# Redesigning a minibinder for an Actinomycetota nitroreductase

The target was a nitroreductase, or possibly one domain of it, from an unclassified member of the Actinomycetota.

Target sequence: MPVGNFLVGGVLRSPMHRVMSQSLLLLTFQGHRTGKDYTFPVAYTRFGPDELVVLAGRPEGKTWWTNMRGGMPVRIRLAGREFEGDARLVKGEEAVPRLNAYLEKRPRAAKAMGVMPGPDGEFPREGLAALAAKVPVVSIRLRTGGQALS

Starting binder sequence: DDLDYEQFREMFSEMLKGLDEEDAEYFQDEFDSISEEKIRSFVEEAAKDGGDPEEIFEEFIFRYLI

Here is the predicted structure of the unmutated complex.
Amino acid sequence: MPVGNFLVGGVLRSPMHRVMSQSLLLLTFQGHRTGKDYTFPVAYTRFGPDELVVLAGRPEGKTWWTNMRGGMPVRIRLAGREFEGDARLVKGEEAVPRLNAYLEKRPRAAKAMGVMPGPDGEFPREGLAALAAKVPVVSIRLRTGGQALS
Amino acid sequence: DDLDYEQFREMFSEMLKGLDEEDAEYFQDEFDSISEEKIRSFVEEAAKDGGDPEEIFEEFIFRYLI
Repeated sequence: MPVGNFLVGGVLRSPMHRVMSQSLLLLTFQGHRTGKDYTFPVAYTRFGPDELVVLAGRPEGKTWWTNMRGGMPVRIRLAGREFEGDARLVKGEEAVPRLNAYLEKRPRAAKAMGVMPGPDGEFPREGLAALAAKVPVVSIRLRTGGQALS
Repeated sequence: DDLDYEQFREMFSEMLKGLDEEDAEYFQDEFDSISEEKIRSFVEEAAKDGGDPEEIFEEFIFRYLI
């Protein structure tokens, strides 16, 4: 099976292909308990030059994010390119700015999660902190090896 | 550009082609466990609320799959 060709086909013949490949990545990691590789499509946001942020949407029903509590190596496929990185679960004060960066680009998602920007366009810190306590925030630090994001 | 259910299914099928067979089967099963009516309603409401196809697809993945 060709890896990284999930954008091939009908979608590739439209402007939508460029938009999709900039909003989703394939996250691959080895599960601690099974030893198997798992690949998930997840939305992401850049947080600095070498970091990506993703969220776990169904933390009660899925456990993939728990593998990242102590940090773990991952591979990602992003815009047709592959990168290696280290994923970790972030909490508390550290999670707030990352969640902010993720939601700033996704006002619809923020609203659905109960967080609305104030008049200055900024999300209230207390709202972000409360959300960060409920939604797992995963930070992926890319390993620099001559490949750069986009 | 109003994303419809058939176009949404095509986007989902294209996503699956990027996964190995076991992962693709898992996500196909998860998708199939959601009623067509629920998916159609989700796509229609998100499009009417101003979501573009990428946003709608991301929100679906987030809400229902991961």

Every complex described here was modeled, and every binding outcome is a prediction rather than a measurement.

## Round 1: E55G

E55G was predicted to weaken binding. The binder's E55 had only grazed the target's R108, and the variant could not be placed reliably on the target. So faint a contact explains little, but position 55 lies in helix 4, which a flexible glycine may have destabilized.

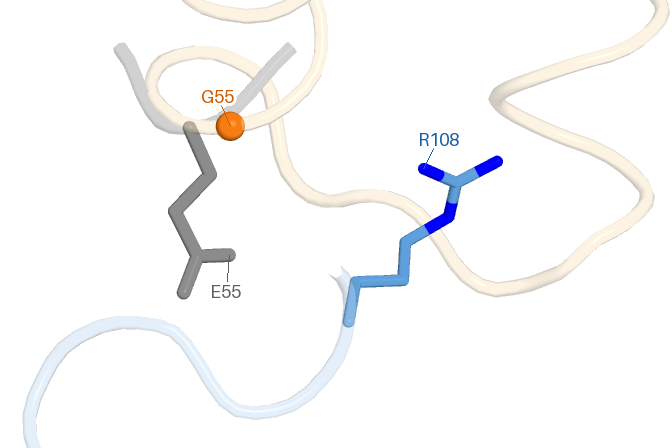
E55G near the target's R108, with the old side chain in gray, the new one in orange and target residues in blue. Throughout, dashed lines are the polar contacts of just the one model drawn; the description keeps to bonds found in a majority of the models.

## Round 2: F57D

With F57D, computed binding fell sharply. F57, also in helix 4, had rested against the target's M20 and L24, and the aspartate variant found no dependable binding position. Burying a charge against these greasy side chains would probably be costly.

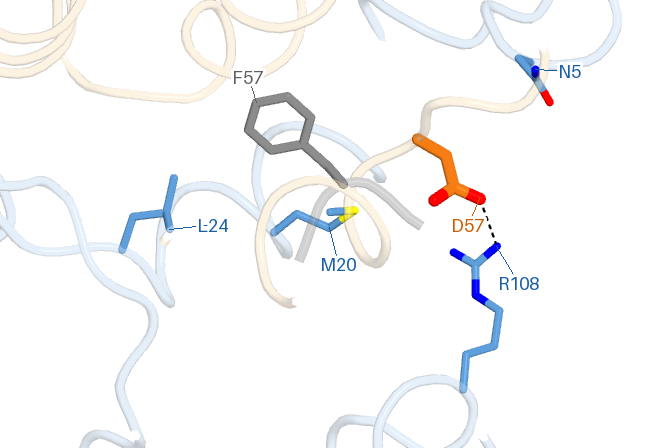
F57D with target residues M20 and L24.

## Round 3: D20I

Predicted binding was weaker with D20I. The binder's D20 sat in a loop without lasting contact with the target, so no lost interaction explains why the modeled complex became uncertain. The loop may simply prefer a small polar residue.

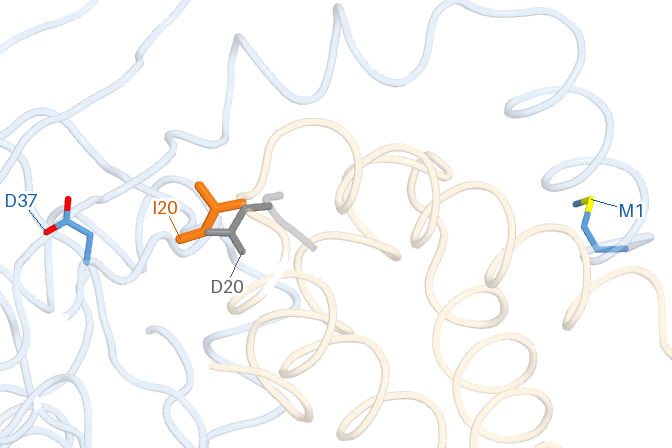
D20I with target residues M1 and D37.

## Round 4: M11A

M11A lowered computed binding. From helix 1, the binder's M11 had reached the target's M16 and M20. Alanine is probably too short to cover these methionines, and the variant had no well-defined placement.

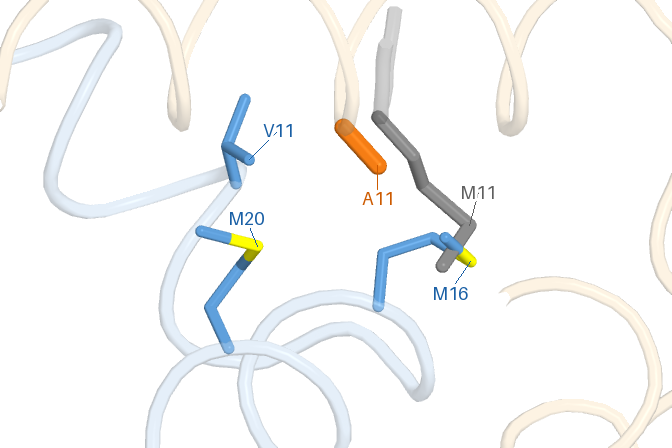
M11A with target residues V11, M16 and M20.

## Round 5: L19A, A46L, I61L, F62Y

Together, L19A, A46L, I61L and F62Y were predicted to weaken binding greatly. The binder's L19 had leaned on the target's L26 and T39, and F62 on L55, G57 and M113, while A46 and I61 made only glancing contact. No convincing complex emerged. Shrinking L19 or adding a hydroxyl to F62 could each disturb nonpolar packing, but neither was isolated.

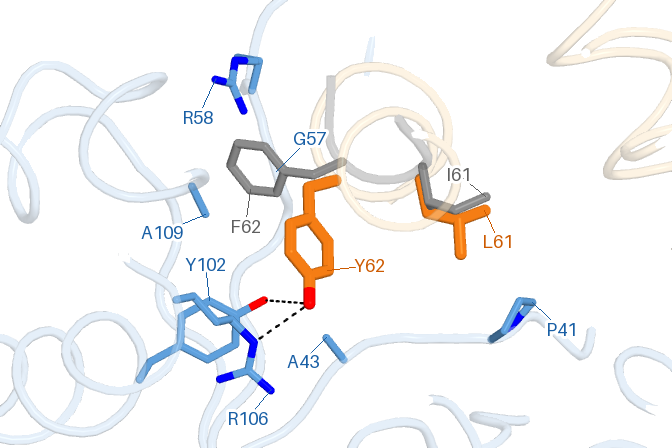
F62Y and I61L with target residues including P41, G57 and Y102.

## Round 6: K17Y, F57Y, E59R, R63L

Predicted binding was much weaker with K17Y, F57Y, E59R and R63L. The binder's K17 and R63 had contributed little contact, but F57 had covered the target's M20 and L24, and E59 had formed a salt bridge with its R108. Putting arginine opposite arginine is one plausible reason the variant lacked a settled position, though any of the changes could have contributed.

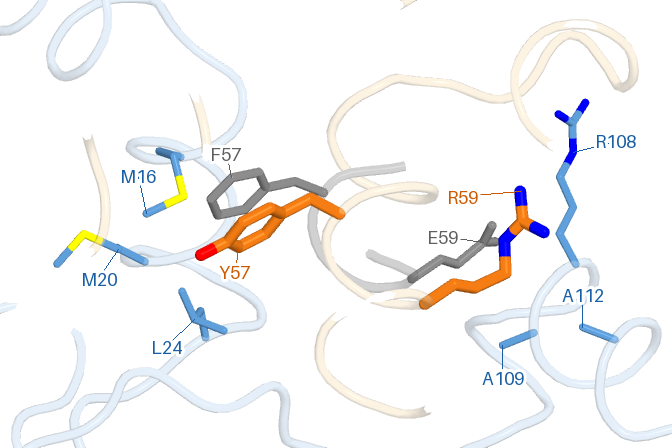
E59R and F57Y with target residues including M20, L24 and R108.

## Round 7: E14Q, D23Q, E54S, Y64M

E14Q, D23Q, E54S and Y64M left computed binding about the same, and were not kept. The binder's Q14 brushed the target's M16. Q23 stayed against the target's T39 without aspartate's hydrogen bond, and S54 stayed against V19 but lost contact with S23. M64 retained the hydrogen bond to the target's R58, which used the binder's backbone and so needed no tyrosine. The lost polar contacts seemed dispensable, unless the changes offset one another.

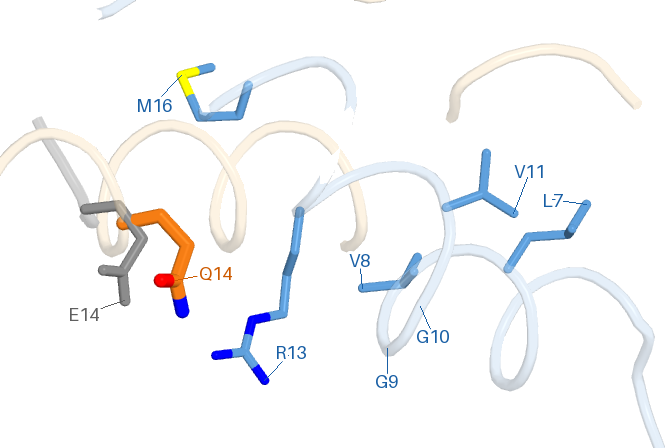
E14Q with target residues including R13 and M16.

## Round 8: G18L

G18L was predicted to strengthen binding greatly, and the variant became the best design so far. The glycine in helix 1 had scarcely reached the target's L26, whereas leucine settled against its M20. The binder's I61 also made fuller contact with the target's P41. Leucine probably filled an empty nonpolar space, and may have steadied the helix too.

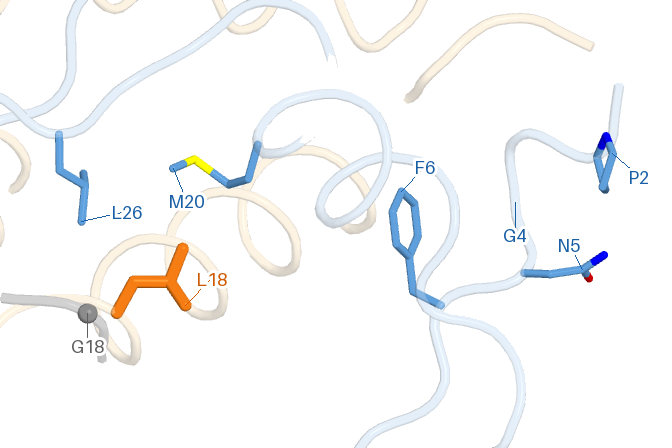
G18L with target residues including M20 and L26.

## Round 9: D1V, E14Y, A46S, L65M

Computed binding dropped steeply when D1V, E14Y, A46S and L65M were added to the G18L design. In that design the binder's E14 had formed a salt bridge with the target's R13, while the other positions touched the target lightly or not steadily. Tyrosine cannot supply that charge, but the loss of a credible complex cannot be pinned on it alone.

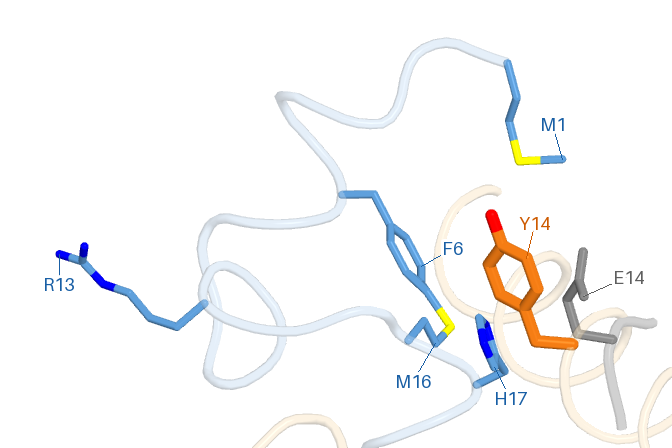
E14Y with target residues including R13 and M16.

## Round 10: I61V

Predicted binding was weaker with I61V. Both isoleucine and valine lay against the target's P41, and the binder's E30 even gained a salt bridge with the target's R58. The contacts therefore do not explain the decline, although valine, one carbon smaller, may have fitted less snugly.

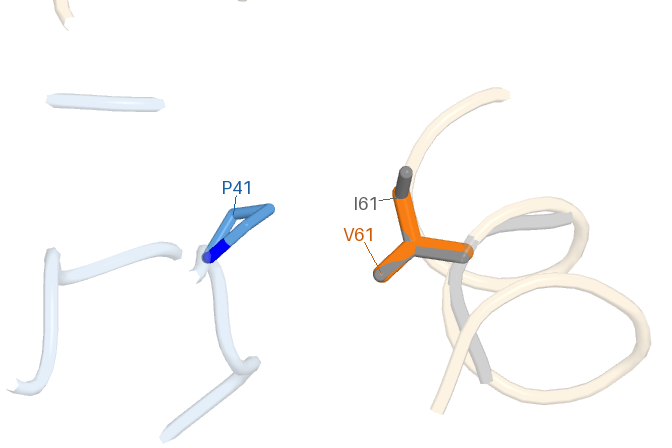
I61V beside the target's P41.

## Round 11: D1Y, F57I, E59V, I61Q

The combination of D1Y, F57I, E59V and I61Q was predicted to weaken binding severely. Apart from D1, the replaced residues had all engaged the target: F57 at M16 and L24, E59 at R108, and I61 at P41. The variant's placement was unreliable, perhaps because it removed a salt bridge while putting a polar amide on a nonpolar face.

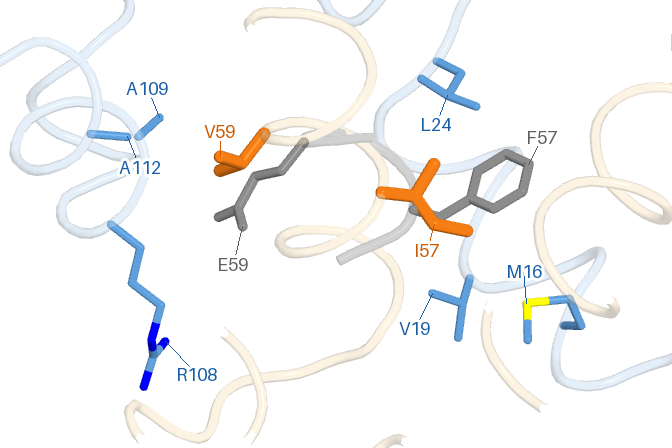
E59V and F57I with target residues including M16, L24 and R108.

## Round 12: L19T

L19T sent computed binding far down. From the loop after helix 1, leucine had bridged the target's L26 and T39, but threonine held no steady contact. The binder's D23 also lost its hydrogen bond to the backbone of T39. Leucine therefore seemed to anchor this stretch in a way the shorter, more polar threonine could not.

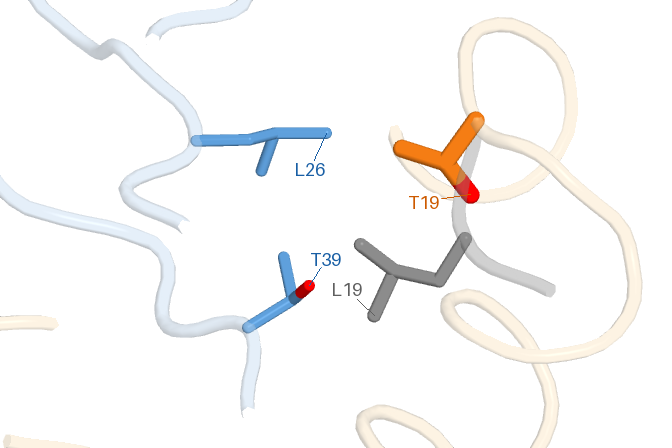
L19T with target residues L26 and T39.

## Round 13: L19T, G51I, E54G, F62Q

Predicted binding was far weaker with L19T, G51I, E54G and F62Q, and no trustworthy complex formed. The binder's G51 had been marginal, but E54 had paired with the target's R18, and L19 and F62 had both supplied nonpolar packing. Since L19T had been damaging alone, this result says little about the other changes.

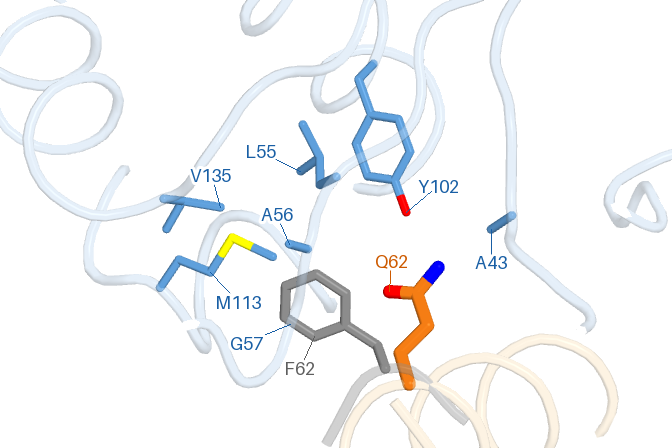
F62Q, with the variant laid onto the earlier design's pose, near target residues including L55, G57 and M113.

## Round 14: F57L

F57L was predicted to weaken binding substantially. Phenylalanine had spanned the target's M16 and L24, while leucine reached only L24. The binder's I61 picked up contact with L24 as well, but in this design that apparently did not make up for the lost reach.

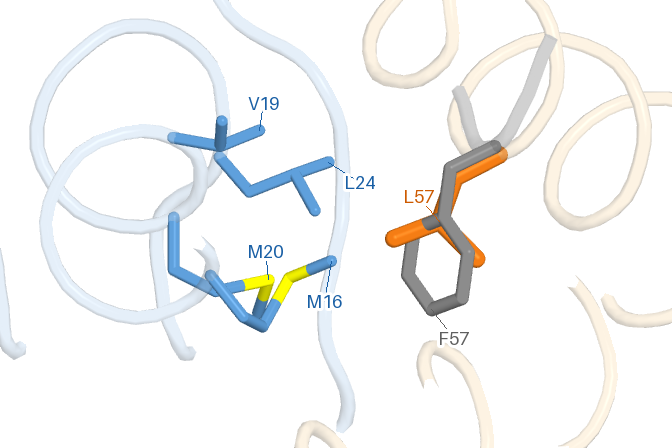
F57L with target residues M16, V19, M20 and L24.

## Round 15: D20S, E54G, E58A, I66V

Computed binding went up with D20S, E54G, E58A and I66V, and all were carried into the new best design so far. The binder's S20, like D20, made no steady contact. G54 gave up the salt bridge to the target's R18, and V66 kept the target's V42 and W64 but lost F40.

The binder's E58 had made a hydrogen bond to the target's S23 and a salt bridge to R106. Alanine instead nestled against S23 and L24, while the binder's E55 took over those polar interactions. Elsewhere, the binder's D23 stopped packing against T39. Smaller side chains may have let helix 4 sit closer, but no single change can be credited.

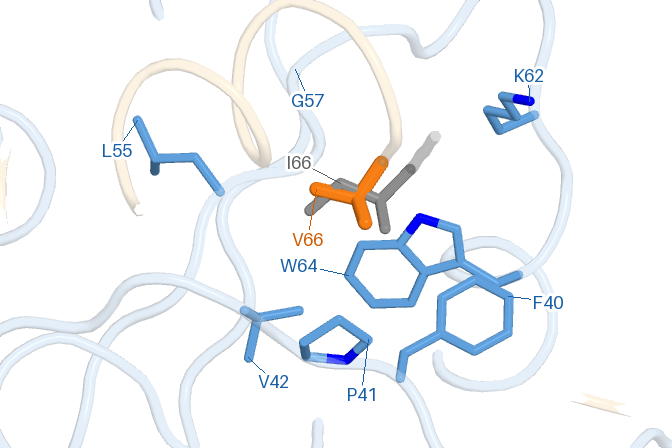
I66V with target residues including F40, V42 and W64.

## Round 16: E59D

With E59D, predicted binding was essentially unchanged, so glutamate stayed. The binder's D59 preserved the salt bridge to the target's R108 but lost the longer side chain's packing against it. Charge appeared to matter more than length here.

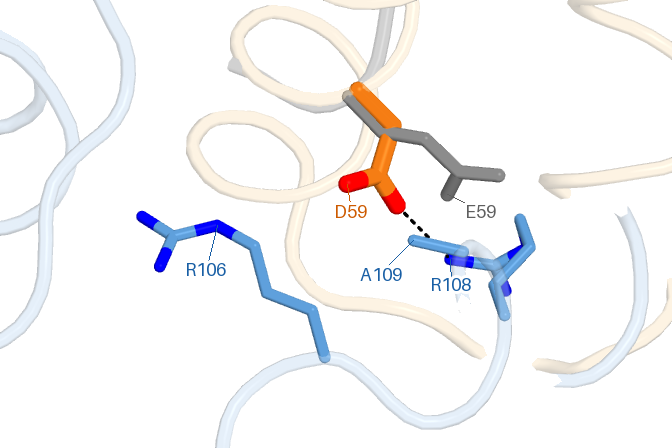
E59D with target residues R106, R108 and A109.

## Round 17: L19W, F42H, I61M, F62V

L19W, F42H, I61M and F62V brought a large fall in computed binding and left the binder's position uncertain. Its F42 had only skimmed the target, but L19 had lain against the target's T39, I61 against P41, and F62 against L55, G57 and M113. Those three positions stayed hydrophobic, which suggests that shape mattered too, though the effects cannot be separated.

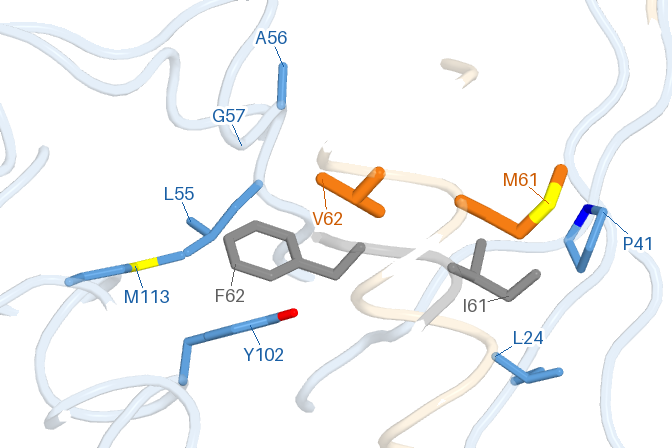
F62V and I61M with target residues including P41, L55 and M113.

## Round 18: F57L

F57L, made this time on the round 15 design, was predicted to strengthen binding and was kept. Here phenylalanine had rested only on the target's L24, a contact that leucine preserved. The binder's E55 gained packing against the target's R106, and its R63 gained a backbone hydrogen bond to the target's R58.

In round 14, the same change had cost a contact with M16. That contact was now already gone, so the smaller residue may have let the helix settle without sacrificing anything.

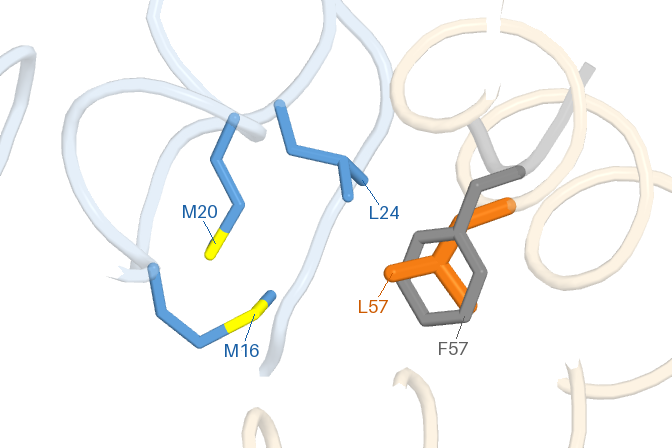
F57L with target residues M16, M20 and L24.

## What the predictions favor

The best design overall came from round 18 and carried G18L, D20S, E54G, F57L, E58A and I66V. Its modeled interface was confident, and its predicted binding was far stronger than that of the starting design.

Final binder sequence: DDLDYEQFREMFSEMLKLLSEEDAEYFQDEFDSISEEKIRSFVEEAAKDGGDPGEILAEFIFRYLV

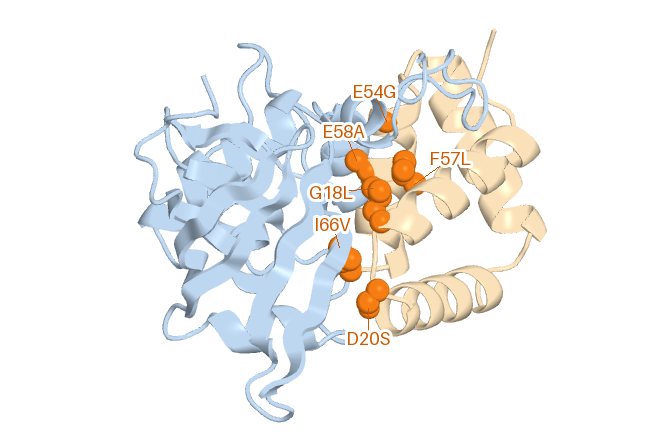
The final complex, with the target in pale blue, the binder in pale orange and side chains that differ from the start as orange spheres.

The predictions favored broad nonpolar coverage of this target. The binder's M11 and M15 covered the target's M16, M20 and P41, its L18 and L19 met L26 and T39, and its F27 lay against F40 and P41. Leucine at 18 gave the clearest gain, while shortening 11 or 19 was costly.

On helix 4, the models favored isoleucine over valine at 61 and a hydrophobic residue at 57, whose best size depended on the surrounding design. The binder's F62 sat against the target's L55, G57, Y102 and M113. Every variant replacing it fared badly, though always alongside other changes. Small residues at 54 and 58 suited the final arrangement.

Around this core, the favored design set acids against the target's basic residues: E22 with K36, E30 with K62, E55 with R106, and D49 and E59 with R108. Either acid served at 59. The binder's D23 hydrogen-bonded to the backbone of T39, and the backbones of its R63 and V66 bonded to the target's R58 and W64.

The predictions argued against a charge at binder position 57, threonine at 19, isoleucine at 20 and glycine at 55. They also favored retesting a rejected change once its neighbors had changed.